Scientist: Which surface of the Variovorax antibiotic biosynthesis monooxygenase does this nanobody cover?

Colleague: A helical stretch mixing charged and hydrophobic side chains, and the loop after it. All structures and binding effects here are computed, with no laboratory measurement behind them.

Scientist: The target is MIIVTGHAIAREGADEAMQKLAVEHVLRSRAEPGCVSHEVCRDVQQPQRFVFVERWRDMAALQAHFQVEASRQFAKSMAQLSDGRPEMAIYQAEAVKLA

The starting nanobody, numbered sequentially, is QVQLVESGGGLVQAGGSLRLSCAASGSISSIVAIGWYRQAPGKQREVVATSFKDGSTYYADSVKGRFTISRDNDKNTVDLQMNNLKPEDTADYYCRAGGLGGTLKAYEYWGQGTQVTVSS

Co-folded model of the target and the binder:
């Protein structure tokens, strides 16, 4: 399983636009093959900070997601609305059972 | 509130065809994606076909060339034409719609499902 984490800080006055863009991206991404989950949240301690958490079946599914034109446009639009550069980290992960 | 109602499921011989229909009722300010998922016994739910707001479509590799999604915005319906059906297509088929409300709140709705059984 692939886990993706990301965050972006909305510049002053851009948080409504960023929220709309982020929610549309999440809904679109959830409809792609191999998307296990895709979520966006606002950081309650830093409300201008948007946090993404994604789960993808495998790296092939995530690579296909990066090739979707709407996803590429989302990345460009997010950079335009952000204070600083958005960040992303990709992890190979396996669920751990608590016994 | 939006309700999704699937129809068109049933029993069909391998090589046959079925047409599934999903009717959306109620109001959604903006639909981002609407389409079909399936879940076979003992398997995870998977996307089959999606129609996106921009007019683009997506098909799972296992159904490309056999299934066609079509959307009628006037009737608020999305149909799945399933041709050359195989036993592997046996599953519960679910309609799913996701959209954005006027307050930027996301909405996601699932239908109750329609059973498709493909006998060999």
């Amino acid at each position: 399983m692939i886990i993706v984490t990301g965050h972006a800080i909305a510049r002053e006055g851009a948080d409504e636009a960023m929220q709309k863009l982020a929610v549309e991206h999440v809904l679109r991404s959830r409809a792609e093959p191999g998307c296990v989950s895709h979520e966006v949240c606002r950081d309650v301690q830093q409300p201008q900070r948007f946090v993404f958490v994604e789960r993808w079946r495998d790296m092939a599914a995530l690579q296909a997601h990066f090739q979707v034109e709407a996803s590429r446009q989302f990345a460009k639009s997010m950079a335009q609305l952000s204070d600083g550069r958005p960040e992303m980290a990709i992890y190979q992960a396996e669920a751990v059972k608590l016994a | 509130q939006v309700q999704l109602v699937e129809s068109g499921g049933g029993l069909v011989q391998a090589g046959g065809s079925l047409r599934l229909s999903c009717a959306a009722s109620g109001s959604i300010s903006s639909i981002v994606a609407i389409g079909w998922y399936r879940q076979a016994p003992g398997k995870q739910r998977e996307v089959v076909a999606t129609s996106f707001k921009d007019g683009s479509t997506y098909y799972a590799d296992s159904v490309k060339g056999r299934f066609t999604i079509s959307r009628d915005n006037d009737k608020n319906t999305v149909d799945l034409q399933m041709n050359n059906l195989k036993p592997e297509d046996t599953a519960d088929y679910y309609c799913r719609a996701g959209g954005l409300g006027g307050t930027l709140k996301a909405y996601e709705y699932w239908g109750q499902g329609t059973q498709v059984t493909v006998s060999s």

What happens with F52→N and K53→R in CDR2, plus G99→T and E108→D in CDR3?

Colleague: Computed binding goes down sharply, and no reliable pose emerges. Originally, F52 lies against target R28 and A31, while K53 and E108 form salt bridges with target E24 and R30. Losing the ring or shortening the acid could hurt, but four replacements obscure the cause.

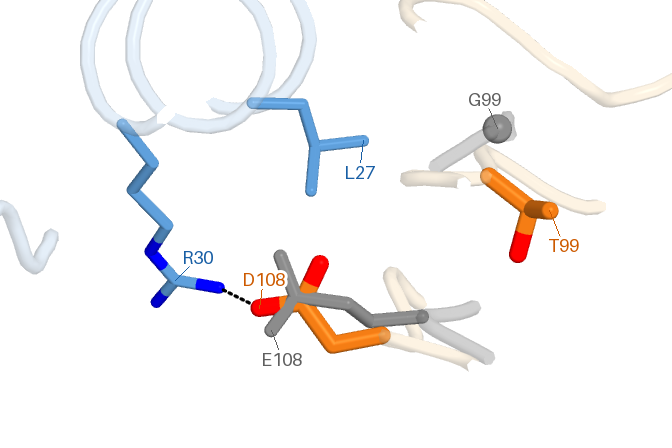
E108→D and G99→T near target L27 and R30, with old side chains gray, new ones orange and target residues blue. Dashes in these pictures mark polar contacts in a single prediction; a bond that most other predictions lack is treated as absent in the text.

Scientist: And E108→Y alone?

Colleague: Computed binding falls steeply, leaving the placement uncertain. Tyrosine cannot form the salt bridge to target R30, which this parent sequence, the best design so far, may depend on.

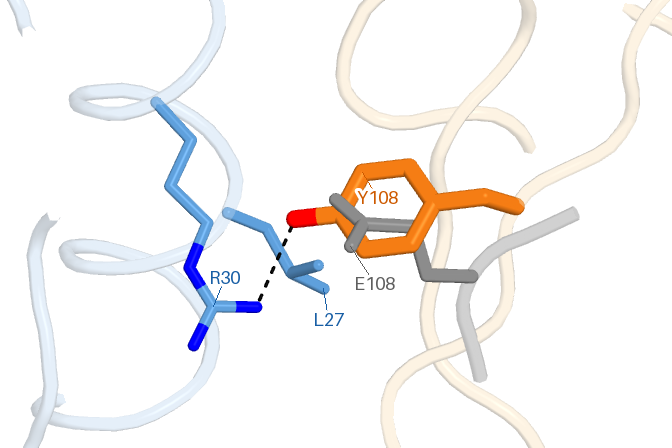
E108→Y beside target L27 and R30.

Scientist: How about D54→N with Y58→F, both in CDR2?

Colleague: Computed binding drops a long way, with no dependable pose. D54 loses its charge near target R28, and Y58, which rests on target P33, loses its hydroxyl. Either might matter.

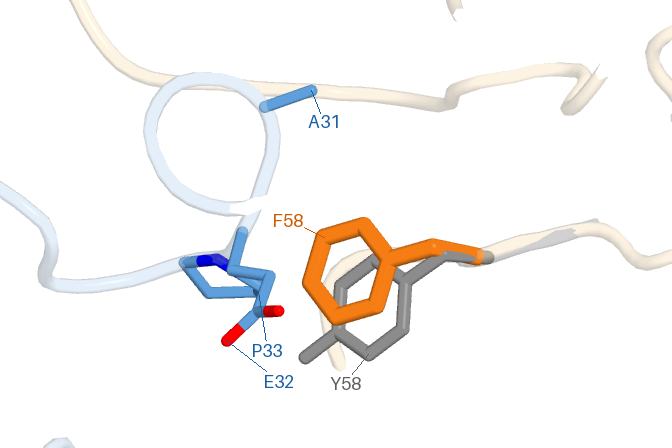
Y58→F overlaid on the parent pose near target A31, E32 and P33.

Scientist: What about V32→Q in CDR1, with F52→M, R96→E and G99→Y?

Colleague: Down goes computed binding, by a wide margin, and the variant has no convincing pose. The parent's V32 sits against target E24, L27 and R28, and its R96 hydrogen-bonds to the target's R30 backbone. Added polarity, reversed charge and extra bulk are all plausible causes.

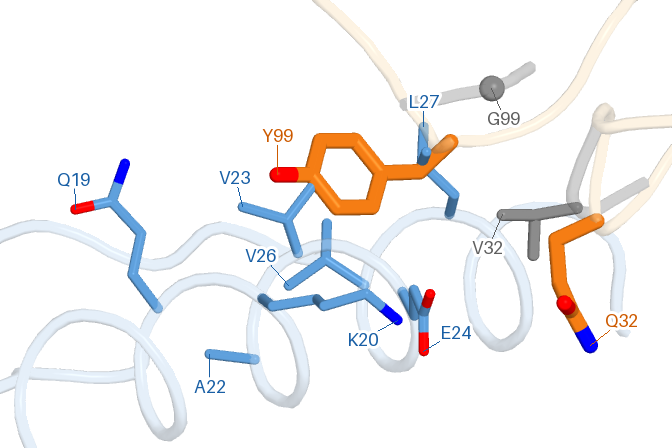
V32→Q and G99→Y overlaid on the parent pose near target V23, E24 and L27.

Scientist: And Y58→M?

Colleague: Computed binding goes up greatly, making this the parent sequence. Tyrosine contacts only target P33, whereas methionine reaches E32, P33 and V68. Its flexible, nonpolar chain probably fits these loops better than a rigid ring. The binder's framework V47 also gains target A31 and E32, although two contacts along the helix disappear.

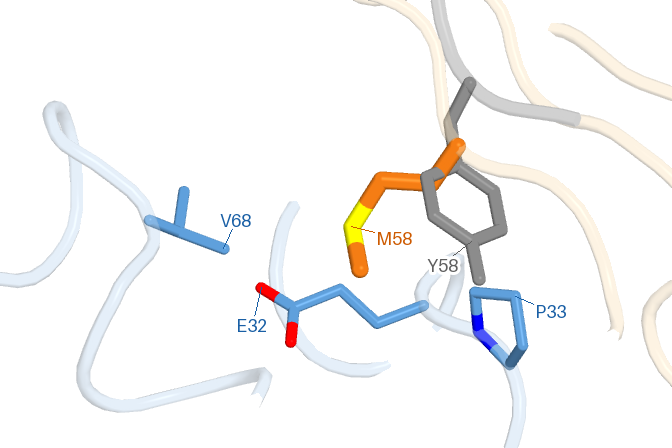
Y58→M among target E32, P33 and V68.

Scientist: What does E108→F do?

Colleague: It brings computed binding down. Phenylalanine keeps glutamate's contact with target L27 but gives up the R30 salt bridge, apparently without compensation.

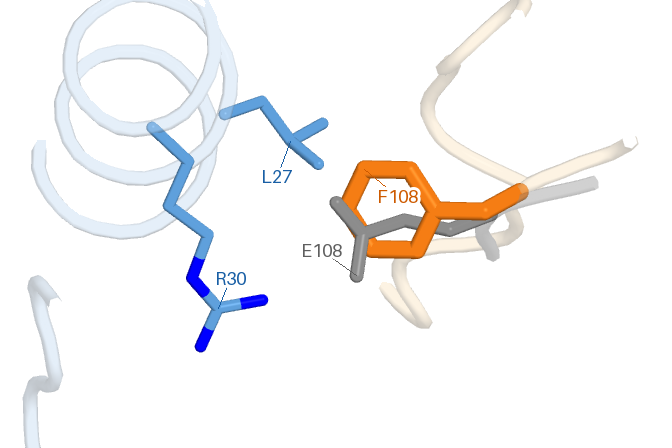
E108→F beside target L27 and R30.

Scientist: And M58→K?

Colleague: Computed binding goes down. Lysine retains target P33 but loses E32 and V68. Despite the acidic E32 nearby, this spot seems to prefer an uncharged chain.

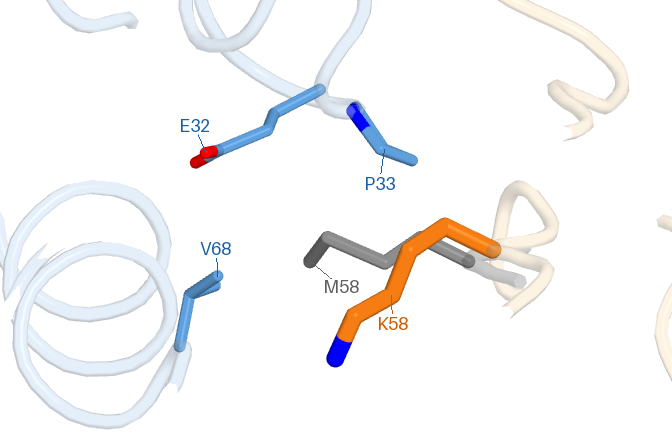
M58→K near target E32, P33 and V68.

Scientist: Next door, Y59→R?

Colleague: Computed binding holds about level, and the parent sequence stays. Both side chains only graze target P33, so there is probably little contact to gain or lose.

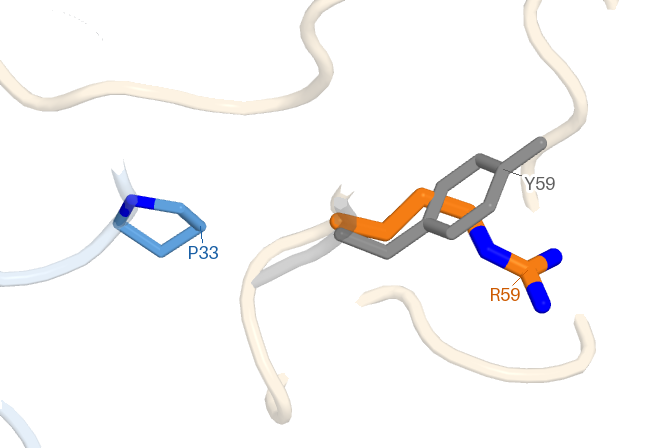
Y59→R near target P33.

Scientist: How does S56→F in CDR2 fare?

Colleague: There is a large fall in computed binding, and the pose becomes unreliable. Serine hydrogen-bonds to target R28. Phenylalanine cannot, and its bulk may also crowd this edge.

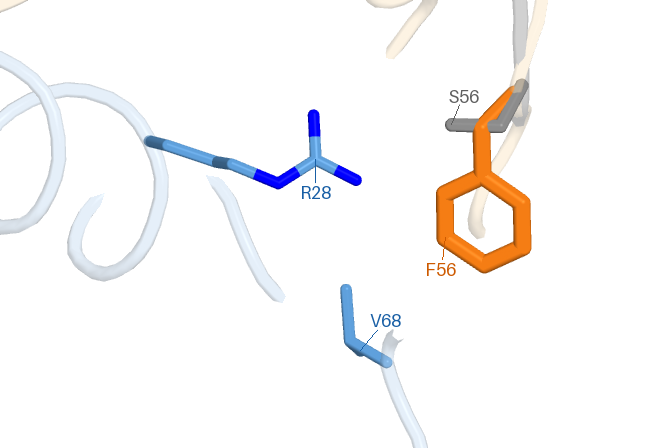
S56→F overlaid on the parent pose near target R28 and V68.

Scientist: And T50→L, also in CDR2?

Colleague: Computed binding goes far down, with no trustworthy placement. Threonine both nestles against target A31 and hydrogen-bonds to its backbone. Leucine lacks the hydroxyl and is probably too large for so close an approach.

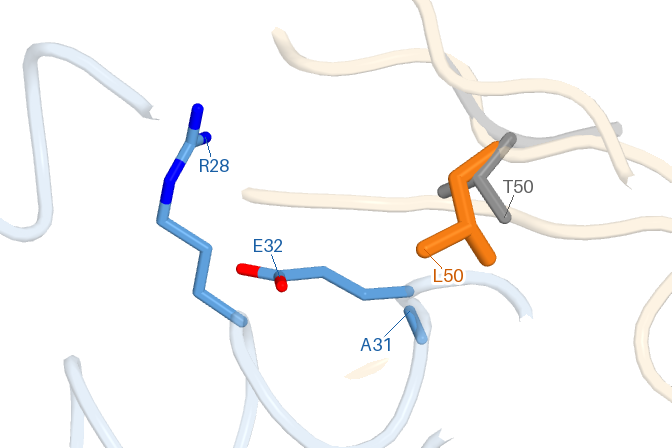
T50→L overlaid on the parent pose near target R28, A31 and E32.

Scientist: What about S56→E with L100→I in CDR3?

Colleague: The pair sends computed binding sharply down, and the pose is unresolved. The parent's S56 bonds to target R28, and its L100 lies across target K20, V23 and E24. Isoleucine branches closer to the backbone, which might alter that fit, but neither replacement can be singled out.

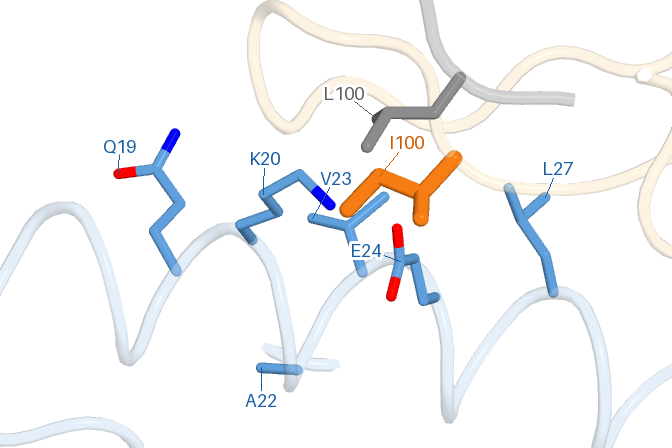
L100→I overlaid on the parent pose near target K20, V23 and E24.

Scientist: Then A33→S in CDR1, with D54→T, G99→P and L100→P?

Colleague: Computed binding drops heavily, without a credible pose. The variant removes the salt bridge that D54 makes with target R28 in this parent sequence, and consecutive prolines may distort CDR3 where it meets the helix.

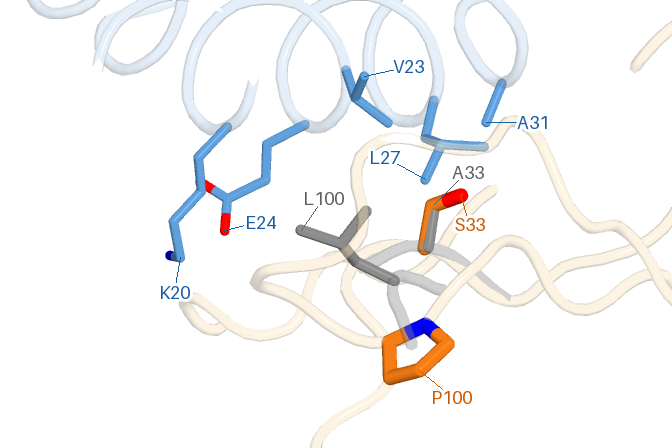
L100→P and A33→S overlaid on the parent pose near target V23, L27 and A31.

Scientist: And S56→E with G99→A?

Colleague: Computed binding goes up, and both replacements enter the parent sequence. Their own contacts don't explain it: E56 merely brushes target R28, losing serine's hydrogen bond, and A99 skims target L27 as glycine does. Elsewhere, the binder's L104 gains packing and a backbone hydrogen bond with target Q19, while E108 leaves target L27. Alanine may steady CDR3, though that is only an inference.

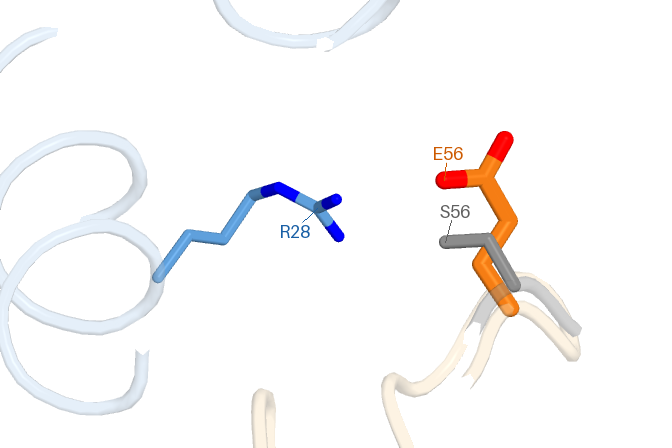
S56→E near target R28.

Scientist: What comes of V32→I, A33→G, F52→Y and D54→S?

Colleague: Computed binding goes down a great deal. I32 keeps target L27 and Y52 adds a hydrogen bond to the target's R28 backbone. However, G33 and S54 make no lasting contact, so the R28 salt bridge is gone, and CDR3 loses links to target Q19 and K20. Those losses seem to outweigh the new bond.

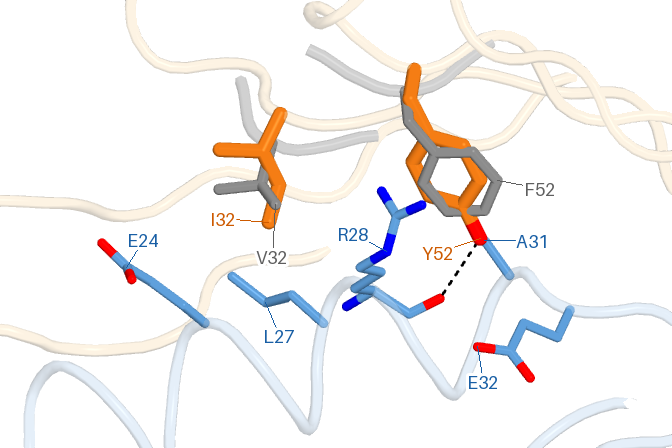
F52→Y and V32→I near target L27, R28 and A31.

Scientist: And A33→V, L100→I, A106→G and E108→Y?

Colleague: Computed binding rises, giving a new parent sequence. Where alanine hardly reaches the helix, V33 presses against target L27, R28 and A31. I100 keeps leucine's partners, while G106 eases off target L27. Y108 trades the salt bridge for packing on target L27 and R30 and a hydrogen bond to L27's backbone. The binder's F52 and E56 gain target V68, though framework Y37 and V47 lose contacts.

E108→Y alone lowers computed binding in the starting design, so its surroundings evidently matter. Perhaps G106 makes room for the ring, but no single replacement earns the credit.

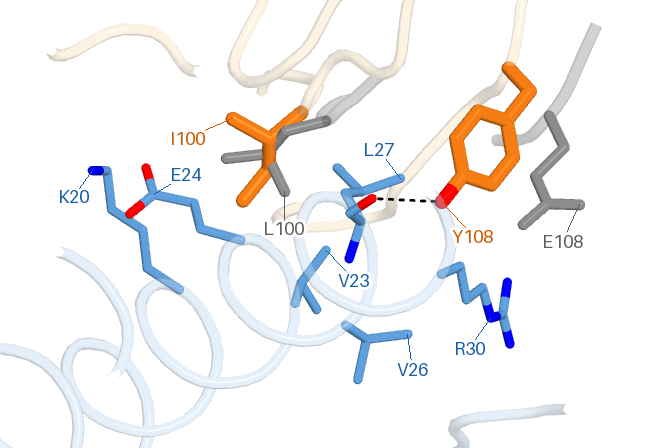
L100→I and E108→Y along target K20, V23, E24, L27 and R30.

Scientist: What about G98→E with Y108→I in CDR3?

Colleague: Computed binding falls a long way, and no clear pose remains. Isoleucine cannot supply tyrosine's hydrogen bond to the target's L27 backbone, and glutamate puts charge and bulk near that same leucine. Either could be responsible.

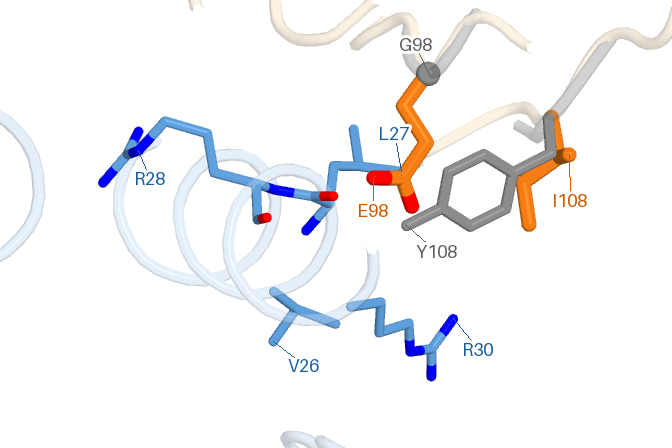
Y108→I and G98→E overlaid on the parent pose near target L27 and R30.

Scientist: And Y59→P with I100→S?

Colleague: Computed binding is down steeply, with the placement in doubt. Serine probably cannot cover target K20, V23 and E24 as isoleucine does. Position 59 has little target contact, but proline could disturb the binder's backbone.

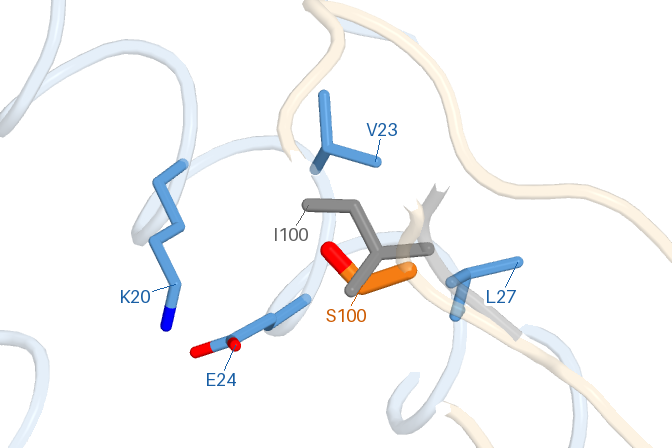
I100→S overlaid on the parent pose near target K20, V23 and E24.

Scientist: How about E56→S with Y107→I in CDR3?

Colleague: Computed binding is essentially unchanged, so the parent sequence stands. Serine gives up glutamate's contact with target V68 and its hydrogen bond to the E69 backbone, while the binder's M58 gains target A64. Either residue at 107 only brushes target L27. The E56 contacts therefore look dispensable here.

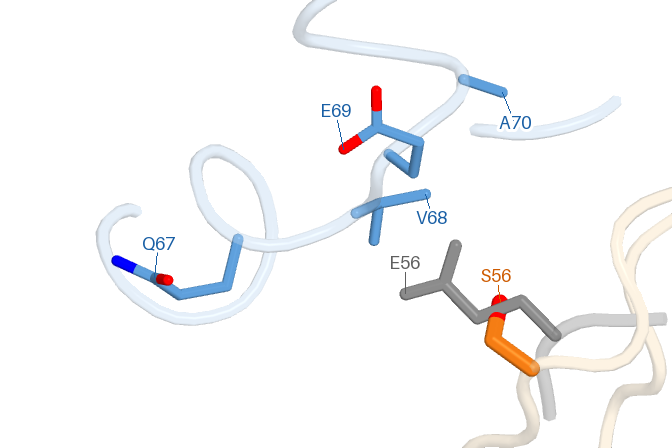
E56→S near target V68 and E69.

Scientist: Which design is best overall?

Colleague: The one carrying A33→V, S56→E, Y58→M, G99→A, L100→I, A106→G and E108→Y. Its computed binding is far above the start's, with a confidently predicted interface.

Its sequence is QVQLVESGGGLVQAGGSLRLSCAASGSISSIVVIGWYRQAPGKQREVVATSFKDGETMYADSVKGRFTISRDNDKNTVDLQMNNLKPEDTADYYCRAGAIGGTLKGYYYWGQGTQVTVSS

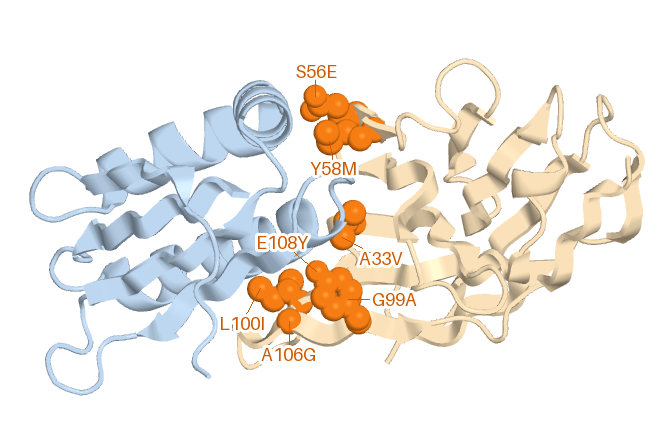
The final complex, with the target pale blue, the binder pale orange and changed side chains as orange spheres.

Scientist: So what does this target want from a binder?

Colleague: The predictions favor hydrophobic cover along the helix: binder V32 and V33 around target L27 and R28, F52 against R28, leucine or isoleucine at 100 over V23, and L104 by Q19 and K20. They favor a small hydroxyl-bearing residue at binder position 50 for the target's A31 backbone and, most clearly, flexible methionine at 58 against target E32, P33 and V68. Position 108 suits a side chain that engages target R30 and makes a polar bond: glutamate or, in the right surroundings, tyrosine.

They disfavor leucine at 50, lysine at 58 and phenylalanine at 56 or 108. Less certainly, since these come only in combinations, they argue against removing D54 or putting serine or proline at 100.